Student: What is the target, and where does the antibody sit?

Tutor: It is the bifunctional adenosylcobinamide kinase/adenosylcobinamide-phosphate guanylyltransferase of Metabacillus fastidiosus. The antibody Fv covers a surface made mostly of loops and helices. All structures and binding effects here are inferred by computation, not observed.

Student: The target sequence is: MHFVCGGAFQGKKKWVKSFYKLDDEQCRCFNGYSELVFPDLSSCNGIVIIEGIEMMIQSFGSVNARQEFRSILEQWMDWILSSVQNKLIIIGCEIGMGIVPLEKENRVWRDIVGWCYQDIAARASRVDKVWCGLAERLK

The starting antibody is: VH: EVQLVQSGAEVKKPGASVKVSCKASGYTLIFYWTHWVRQAPGQGLEWIGGILALVDTTVYRRKFQGRVTMTADTSTSTVYMELSSLRSEDTAVYYCARLHRGTGLNVWGQGTLVTVSS VL: DVQVTQSPSSLSASVGDRVTITCRSSQSLLSLYKRNPLSWYLHKPGKAPQLLIYEASNRASGVPDRFSGSGSGTDFTLTISSLQPEDFATYYCMQYYRFPLTFGQGTKVEIK

Predicted structure:
Amino acid sequence: MHFVCGGAFQGKKKWVKSFYKLDDEQCRCFNGYSELVFPDLSSCNGIVIIEGIEMMIQSFGSVNARQEFRSILEQWMDWILSSVQNKLIIIGCEIGMGIVPLEKENRVWRDIVGWCYQDIAARASRVDKVWCGLAERLK
Amino acid sequence: EVQLVQSGAEVKKPGASVKVSCKASGYTLIFYWTHWVRQAPGQGLEWIGGILALVDTTVYRRKFQGRVTMTADTSTSTVYMELSSLRSEDTAVYYCARLHRGTGLNVWGQGTLVTVSS
Amino acid sequence: DVQVTQSPSSLSASVGDRVTITCRSSQSLLSLYKRNPLSWYLHKPGKAPQLLIYEASNRASGVPDRFSGSGSGTDFTLTISSLQPEDFATYYCMQYYRFPLTFGQGTKVEIK
Repeated sequence: MHFVCGGAFQGKKKWVKSFYKLDDEQCRCFNGYSELVFPDLSSCNGIVIIEGIEMMIQSFGSVNARQEFRSILEQWMDWILSSVQNKLIIIGCEIGMGIVPLEKENRVWRDIVGWCYQDIAARASRVDKVWCGLAERLK
Repeated sequence: EVQLVQSGAEVKKPGASVKVSCKASGYTLIFYWTHWVRQAPGQGLEWIGGILALVDTTVYRRKFQGRVTMTADTSTSTVYMELSSLRSEDTAVYYCARLHRGTGLNVWGQGTLVTVSS
Repeated sequence: DVQVTQSPSSLSASVGDRVTITCRSSQSLLSLYKRNPLSWYLHKPGKAPQLLIYEASNRASGVPDRFSGSGSGTDFTLTISSLQPEDFATYYCMQYYRFPLTFGQGTKVEIK
């Protein structure tokens, strides 16, 4: 599993496609800015890109959100292990690096996203941070 | 508190455009989808489209594609919906609403009547 | 696209009656985290729609206990256990599983 993070508009998806030398037909992309739920990968084969993971996480309430996300990660890791052809790339926007939201629900969402990013990074074989189209390997 | 306040009623001729504003207060606009829903006389609720200002992303219902434009001004916490090439069947009350993915459309504007007549 | 269909399109009822409205989705709305992004709204003429139920079964804040939601996957139900005078309105289900967001055609609840 490869985790790619960075600020909004930093070219994360473009960097991923360049890094893996992919075109649109070589991978299945799930976009958290248009897909309102976490994808079931069991019917997918090959390379999967999930972008906007922070928006998918927004669907959780404050209670058990981290455990619900860990359960999803376990299902995705099982999918990765089911075939040598399966590769998962998760792209997330860093939302904890800016202005503190005024609303409690958005502060909770920001904290949950941060915890979920730690859980992704702990399970990932590789972590990169992208800034202005340039990547720094963190793991 | 958390609320959406829309611009006032509009009367337009066929072929014109209308731009309805929706001002958010009590929450941070950029973290939520803002959607537009209309109800024509004697009809049900019809989703038009939405905008997520965090990444300036829009989604439009297919039948409005090419006639609708949604924009956001984050400095004034205001979303705009512009509908062009107006027809008499576009006569409706237009609502903005905030989508929370855990609860659906949980905050609604008061509605804006748009009347299209010659 | 995901379509949702309500039944009935209208009904007549008396105060105190139990009212049941159904919503059927063209595809399953059950997510990986075992939630169903389906909501119910109440709409009266001249007023904005009001959220009643979210995630199929959870009452929104301030919604009376007589409103309940149930169902999962493709079949969902809104129940009003004892109809009150203020409950005569049009009710809509909406799926928010994916775009486009889609409403049911509405169910008008009228006084008998």

Tutor: Numbering is sequential along each chain. H: and L: mark the heavy and light chains, and unprefixed residues are the target's. Each step builds on, and is compared with, the best design so far, called the reference.

Student: What does L:F99W do?

Tutor: It is predicted to weaken binding greatly. L:F99, in CDR-L3, rests against S34 and L36. Tryptophan may be too bulky there, though the variant has no reliable pose to confirm this.

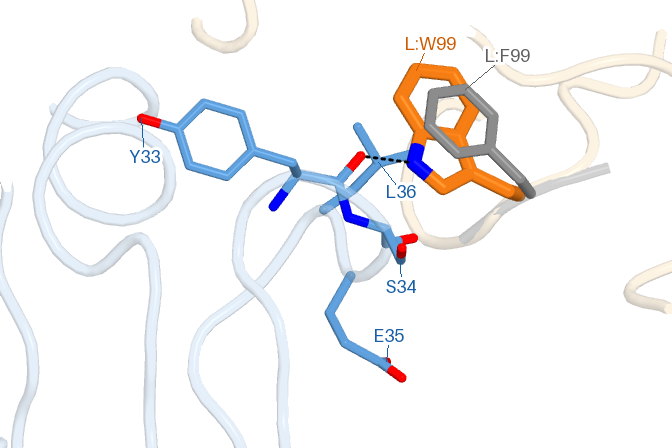
L:F99W near S34 and L36, with the old side chain gray, the new one orange and target residues blue. Throughout, dashed lines are the polar contacts of just the one model drawn; the discussion ignores those that don't recur across predictions.

Student: And L:R98F with L:F99H?

Tutor: The calculation disfavors the pair. L:R98 only grazes E35 and L36, while histidine puts a more polar ring where phenylalanine packs. The variant's placement is uncertain, and neither replacement can be blamed alone.

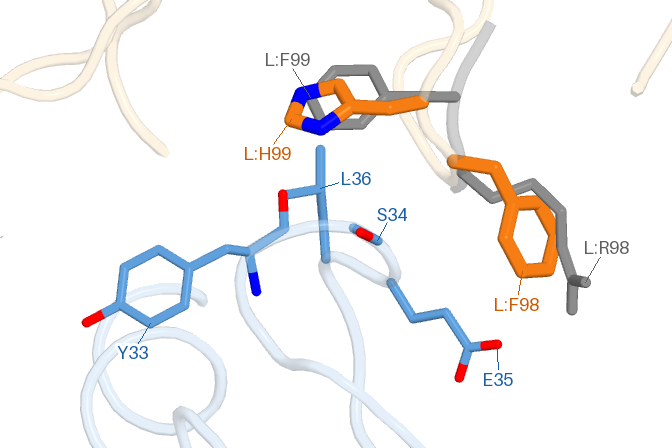
L:R98F and L:F99H beside S34, E35 and L36.

Student: What about L:L32I, in CDR-L1?

Tutor: Predicted binding is improved, and this becomes the reference. Isoleucine keeps the contacts with F38 and D40, reaches I72 and makes a backbone hydrogen bond to Q75. Its earlier branch point may fit this partly hydrophobic patch better, although H:F31 loses contact with N106.

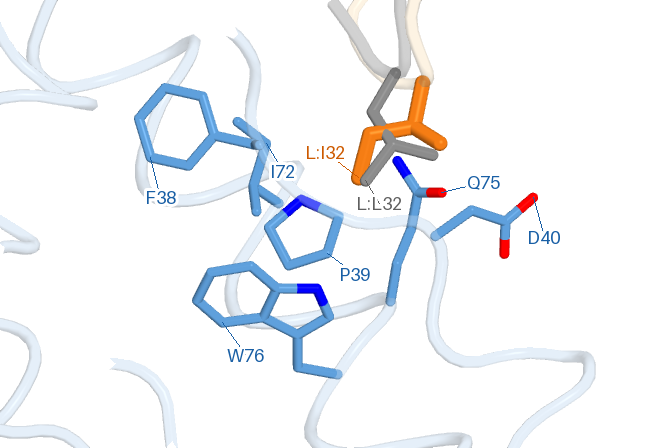
L:L32I among F38, D40, I72 and Q75.

Student: How do H:L54V and L:P37E fare together?

Tutor: They are predicted to be very damaging, and no dependable pose emerges. H:L54 in CDR-H2 brushes F9, Y33, E54 and M55, and L:P37 in CDR-L1 brushes V37. Such faint contacts explain little, but exchanging rigid proline for a charged residue may disturb the loop.

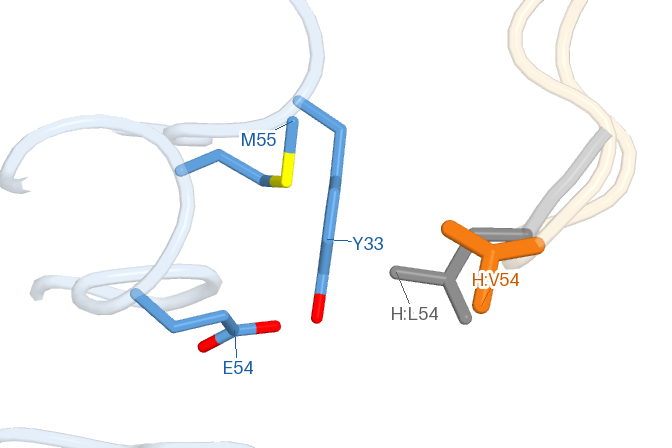
H:L54V, laid onto the reference pose, near Y33, E54 and M55.

Student: What happens with H:L99W, in CDR-H3?

Tutor: Predicted binding is reduced. Leucine lightly touches L36, whereas tryptophan finds no lasting partner. Contacts in CDR-H1 shift, and H:W33 loses its hydrogen bond to the Y33 backbone, so the large ring may displace its neighbors.

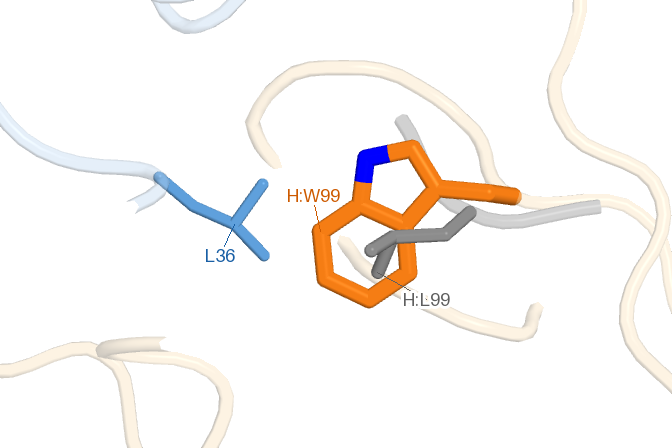
H:L99W beside L36.

Student: And next door, H:R98Q?

Tutor: This step is strongly disfavored by the calculation. Arginine forms a salt bridge with E105, which neutral glutamine cannot do. Lost charge pairing is a likely cause, though the new pose is unresolved.

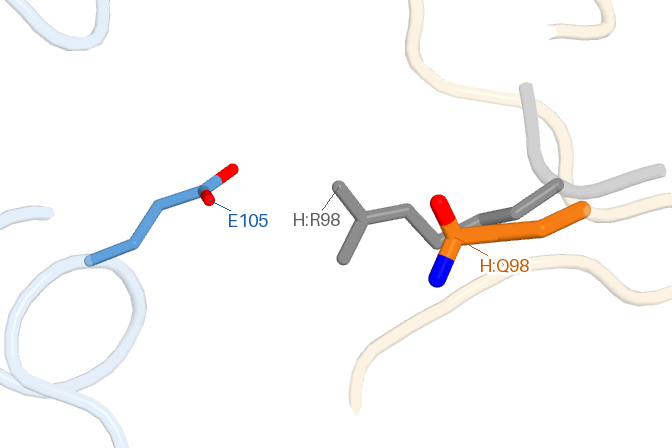
H:R98Q beside E105.

Student: Suppose H:H100R comes with L:Y33W?

Tutor: Together they are predicted to weaken binding. Arginine turns histidine's marginal contact with E105 into a salt bridge. Tryptophan still lies against F38, F60 and I72 but loses tyrosine's packing and hydrogen bond with S59, which may outweigh that gain.

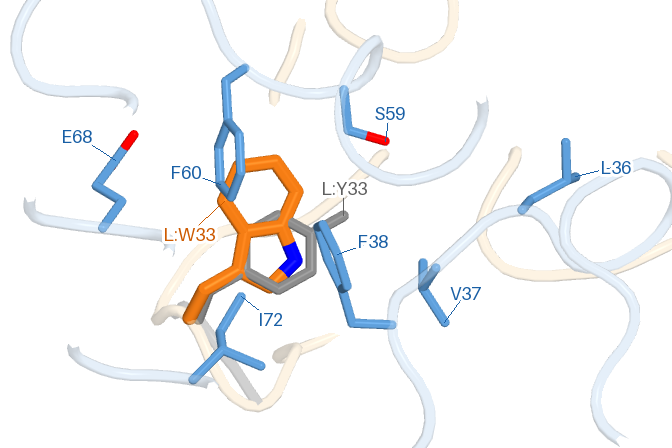
L:Y33W among F38, S59, F60 and I72.

Student: What does H:R98H give?

Tutor: It is predicted to be damaging. Histidine is shorter and mostly uncharged, and the E105 salt bridge disappears with no stable contact in its place. As with glutamine, this suggests a need for a long, positive side chain.

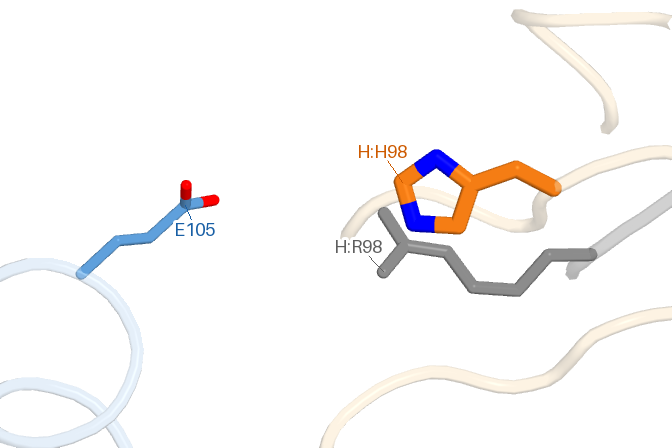
H:R98H beside E105.

Student: And on the light chain, L:R98G?

Tutor: The calculation favors it, so it joins L:L32I in the reference. Both residues merely skim L36, but H:Y32 gains a hydrogen bond to E105 and H:L99 settles against L36. The benefit seems indirect, perhaps from glycine's flexibility or lack of bulk.

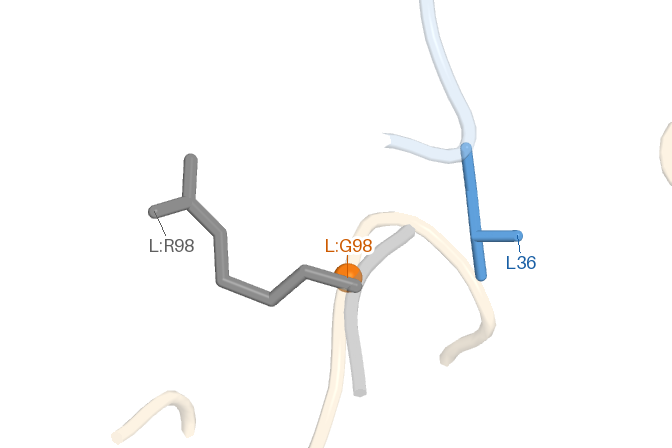
L:R98G near L36.

Student: What about H:Y27N with H:T28Y, in CDR-H1?

Tutor: Predicted binding is reduced. Faint contacts with E103 and N106 give way to asparagine grazing L102 and the new tyrosine leaning on P101. These contacts do not readily explain the decline.

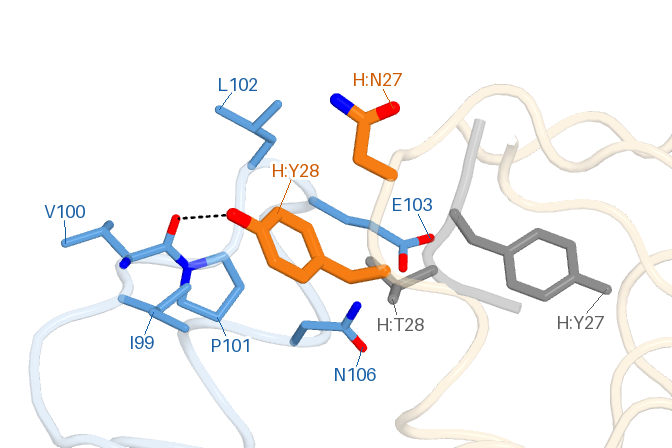
H:Y27N and H:T28Y near P101, L102, E103 and N106.

Student: How about H:Y32N with H:R101K?

Tutor: This combination is disfavored by the calculation. Lysine preserves arginine's hydrogen bonds to the backbone of G32, E35 and M55, trading contact with S59 for Q58. Asparagine keeps the bond to N106 but loses tyrosine's contacts with Q58 and E105. The missing ring may matter, though its effect is not isolated.

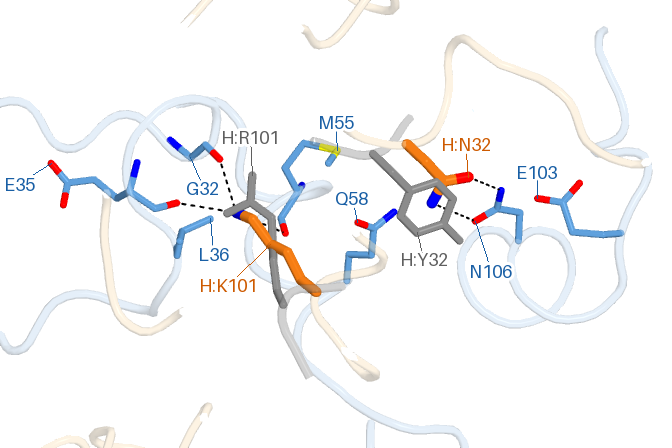
H:Y32N and H:R101K with G32, E35, M55, Q58 and N106.

Student: What follows from L:R35K and L:F99V?

Tutor: They are predicted to weaken binding sharply. Lysine keeps the charge in CDR-L1 but not the E68 salt bridge, perhaps for lack of reach. Valine holds S34, adding a backbone hydrogen bond, but loses L36. The bridge from H:R98 to E105 also goes.

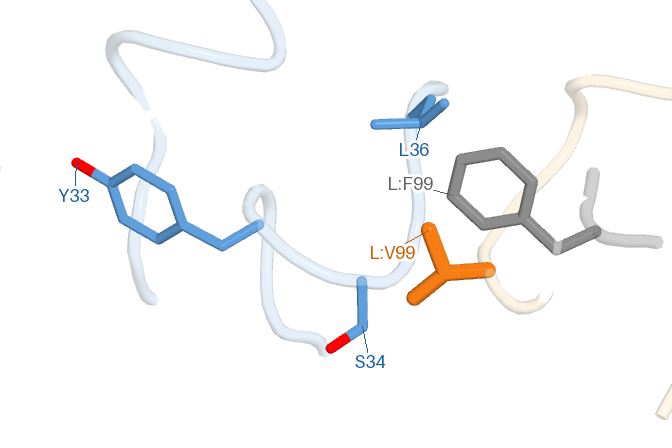
L:F99V near Y33, S34 and L36.

Student: And L:I32L with L:F99Y?

Tutor: Predicted binding is greatly reduced. The restored leucine touches P39 and D40, giving up F38, I72 and Q75. Tyrosine retains S34 and L36, though its hydroxyl may be poorly accommodated. Either replacement could contribute.

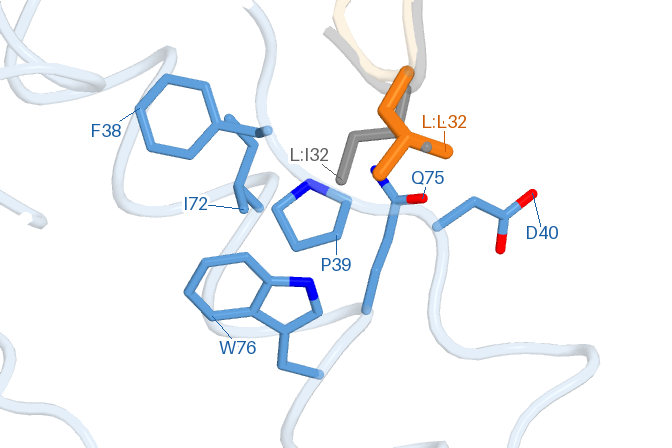
L:I32L among F38, P39, D40, I72 and Q75.

Student: What do H:Y32V and H:W33Y do?

Tutor: The pair is predicted to be damaging. The new tyrosine keeps tryptophan's hydrogen bond to the target's Y33 backbone and packs against that residue. Valine, however, loses E105 and scarcely reaches Q58 or N106, again suggesting that a large polar aromatic suits that position.

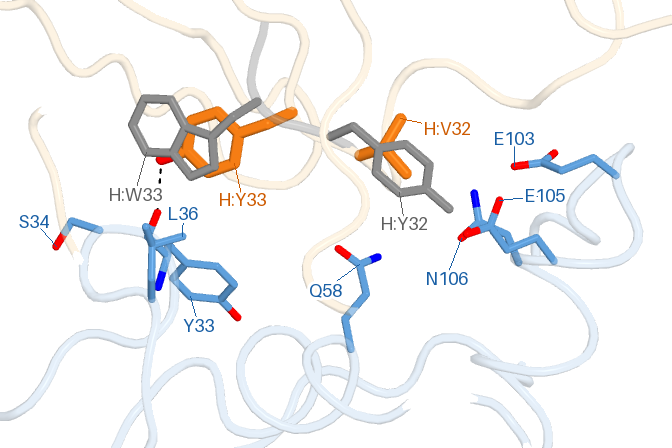
H:Y32V and H:W33Y with target residues Y33, Q58, E105 and N106.

Student: How does H:T57E with L:S31T compare?

Tutor: It is predicted to strengthen binding, and both replacements enter the reference. Neither old residue has a steady partner. Glutamate, being longer, reaches from CDR-H2 to hydrogen bond with N31 and S34, while threonine, with its extra methyl, meets V37. L:I32 loses contact with F38, and the net gain cannot be assigned to either replacement alone.

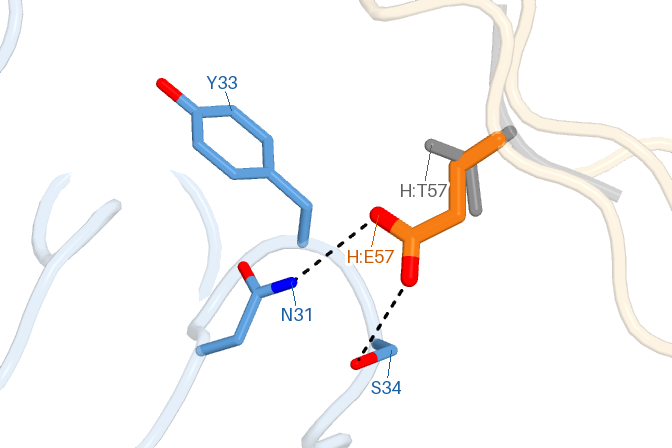
H:T57E near N31, Y33 and S34.

Student: And H:F31L with L:F99K?

Tutor: The calculation heavily disfavors them. Leucine keeps the Q58 and W109 contacts and adds V100, and lysine keeps S34 and L36 while bonding to the S34 backbone. Yet H:W33 loses S34 and H:E57 loses N31. The contacts hardly explain so large a drop, but a charge beside hydrophobic L36 may be costly.

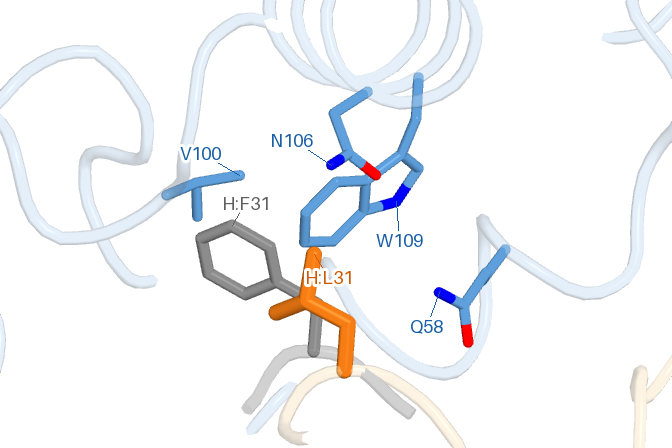
H:F31L near Q58, V100 and W109.

Student: Which design is best overall?

Tutor: The one carrying L:L32I, L:R98G, H:T57E and L:S31T, whose predicted binding is greatly improved over the start: VH: EVQLVQSGAEVKKPGASVKVSCKASGYTLIFYWTHWVRQAPGQGLEWIGGILALVDETVYRRKFQGRVTMTADTSTSTVYMELSSLRSEDTAVYYCARLHRGTGLNVWGQGTLVTVSS VL: DVQVTQSPSSLSASVGDRVTITCRSSQSLLTIYKRNPLSWYLHKPGKAPQLLIYEASNRASGVPDRFSGSGSGTDFTLTISSLQPEDFATYYCMQYYGFPLTFGQGTKVEIK

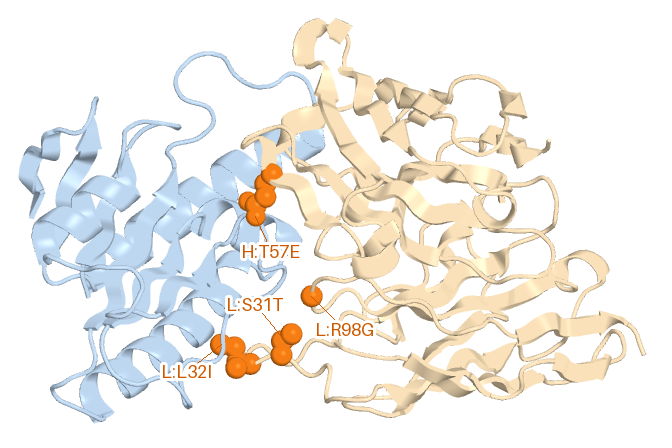
The final complex, with the target pale blue, the binder pale orange and side chains that differ from the start as orange spheres.

Student: So what does this target want from a binder?

Tutor: The predictions favor surrounding the target loop from G32 to D40. H:R101 and H:W33 hydrogen bond to its backbone, H:L52 and H:V55 cover Y33, and L:F99 and H:L99 supply nonpolar contact with L36. As a pair, H:E57 and L:T31 add hydrogen bonds to N31 and S34 and packing against V37.

They also favor arginines at H:R98 and L:R35 facing acidic E105 and E68, tyrosine at H:Y32 against Q58 and E105, and tyrosine at L:Y33 against F38, F60 and I72. Isoleucine is preferred to leucine at L:I32, and glycine to arginine at L:G98.

They argue against removing the charge of H:R98, putting tryptophan at H:L99, shrinking H:Y32 or replacing L:F99. The last two cautions are less certain because, apart from L:F99W, they rest on paired replacements.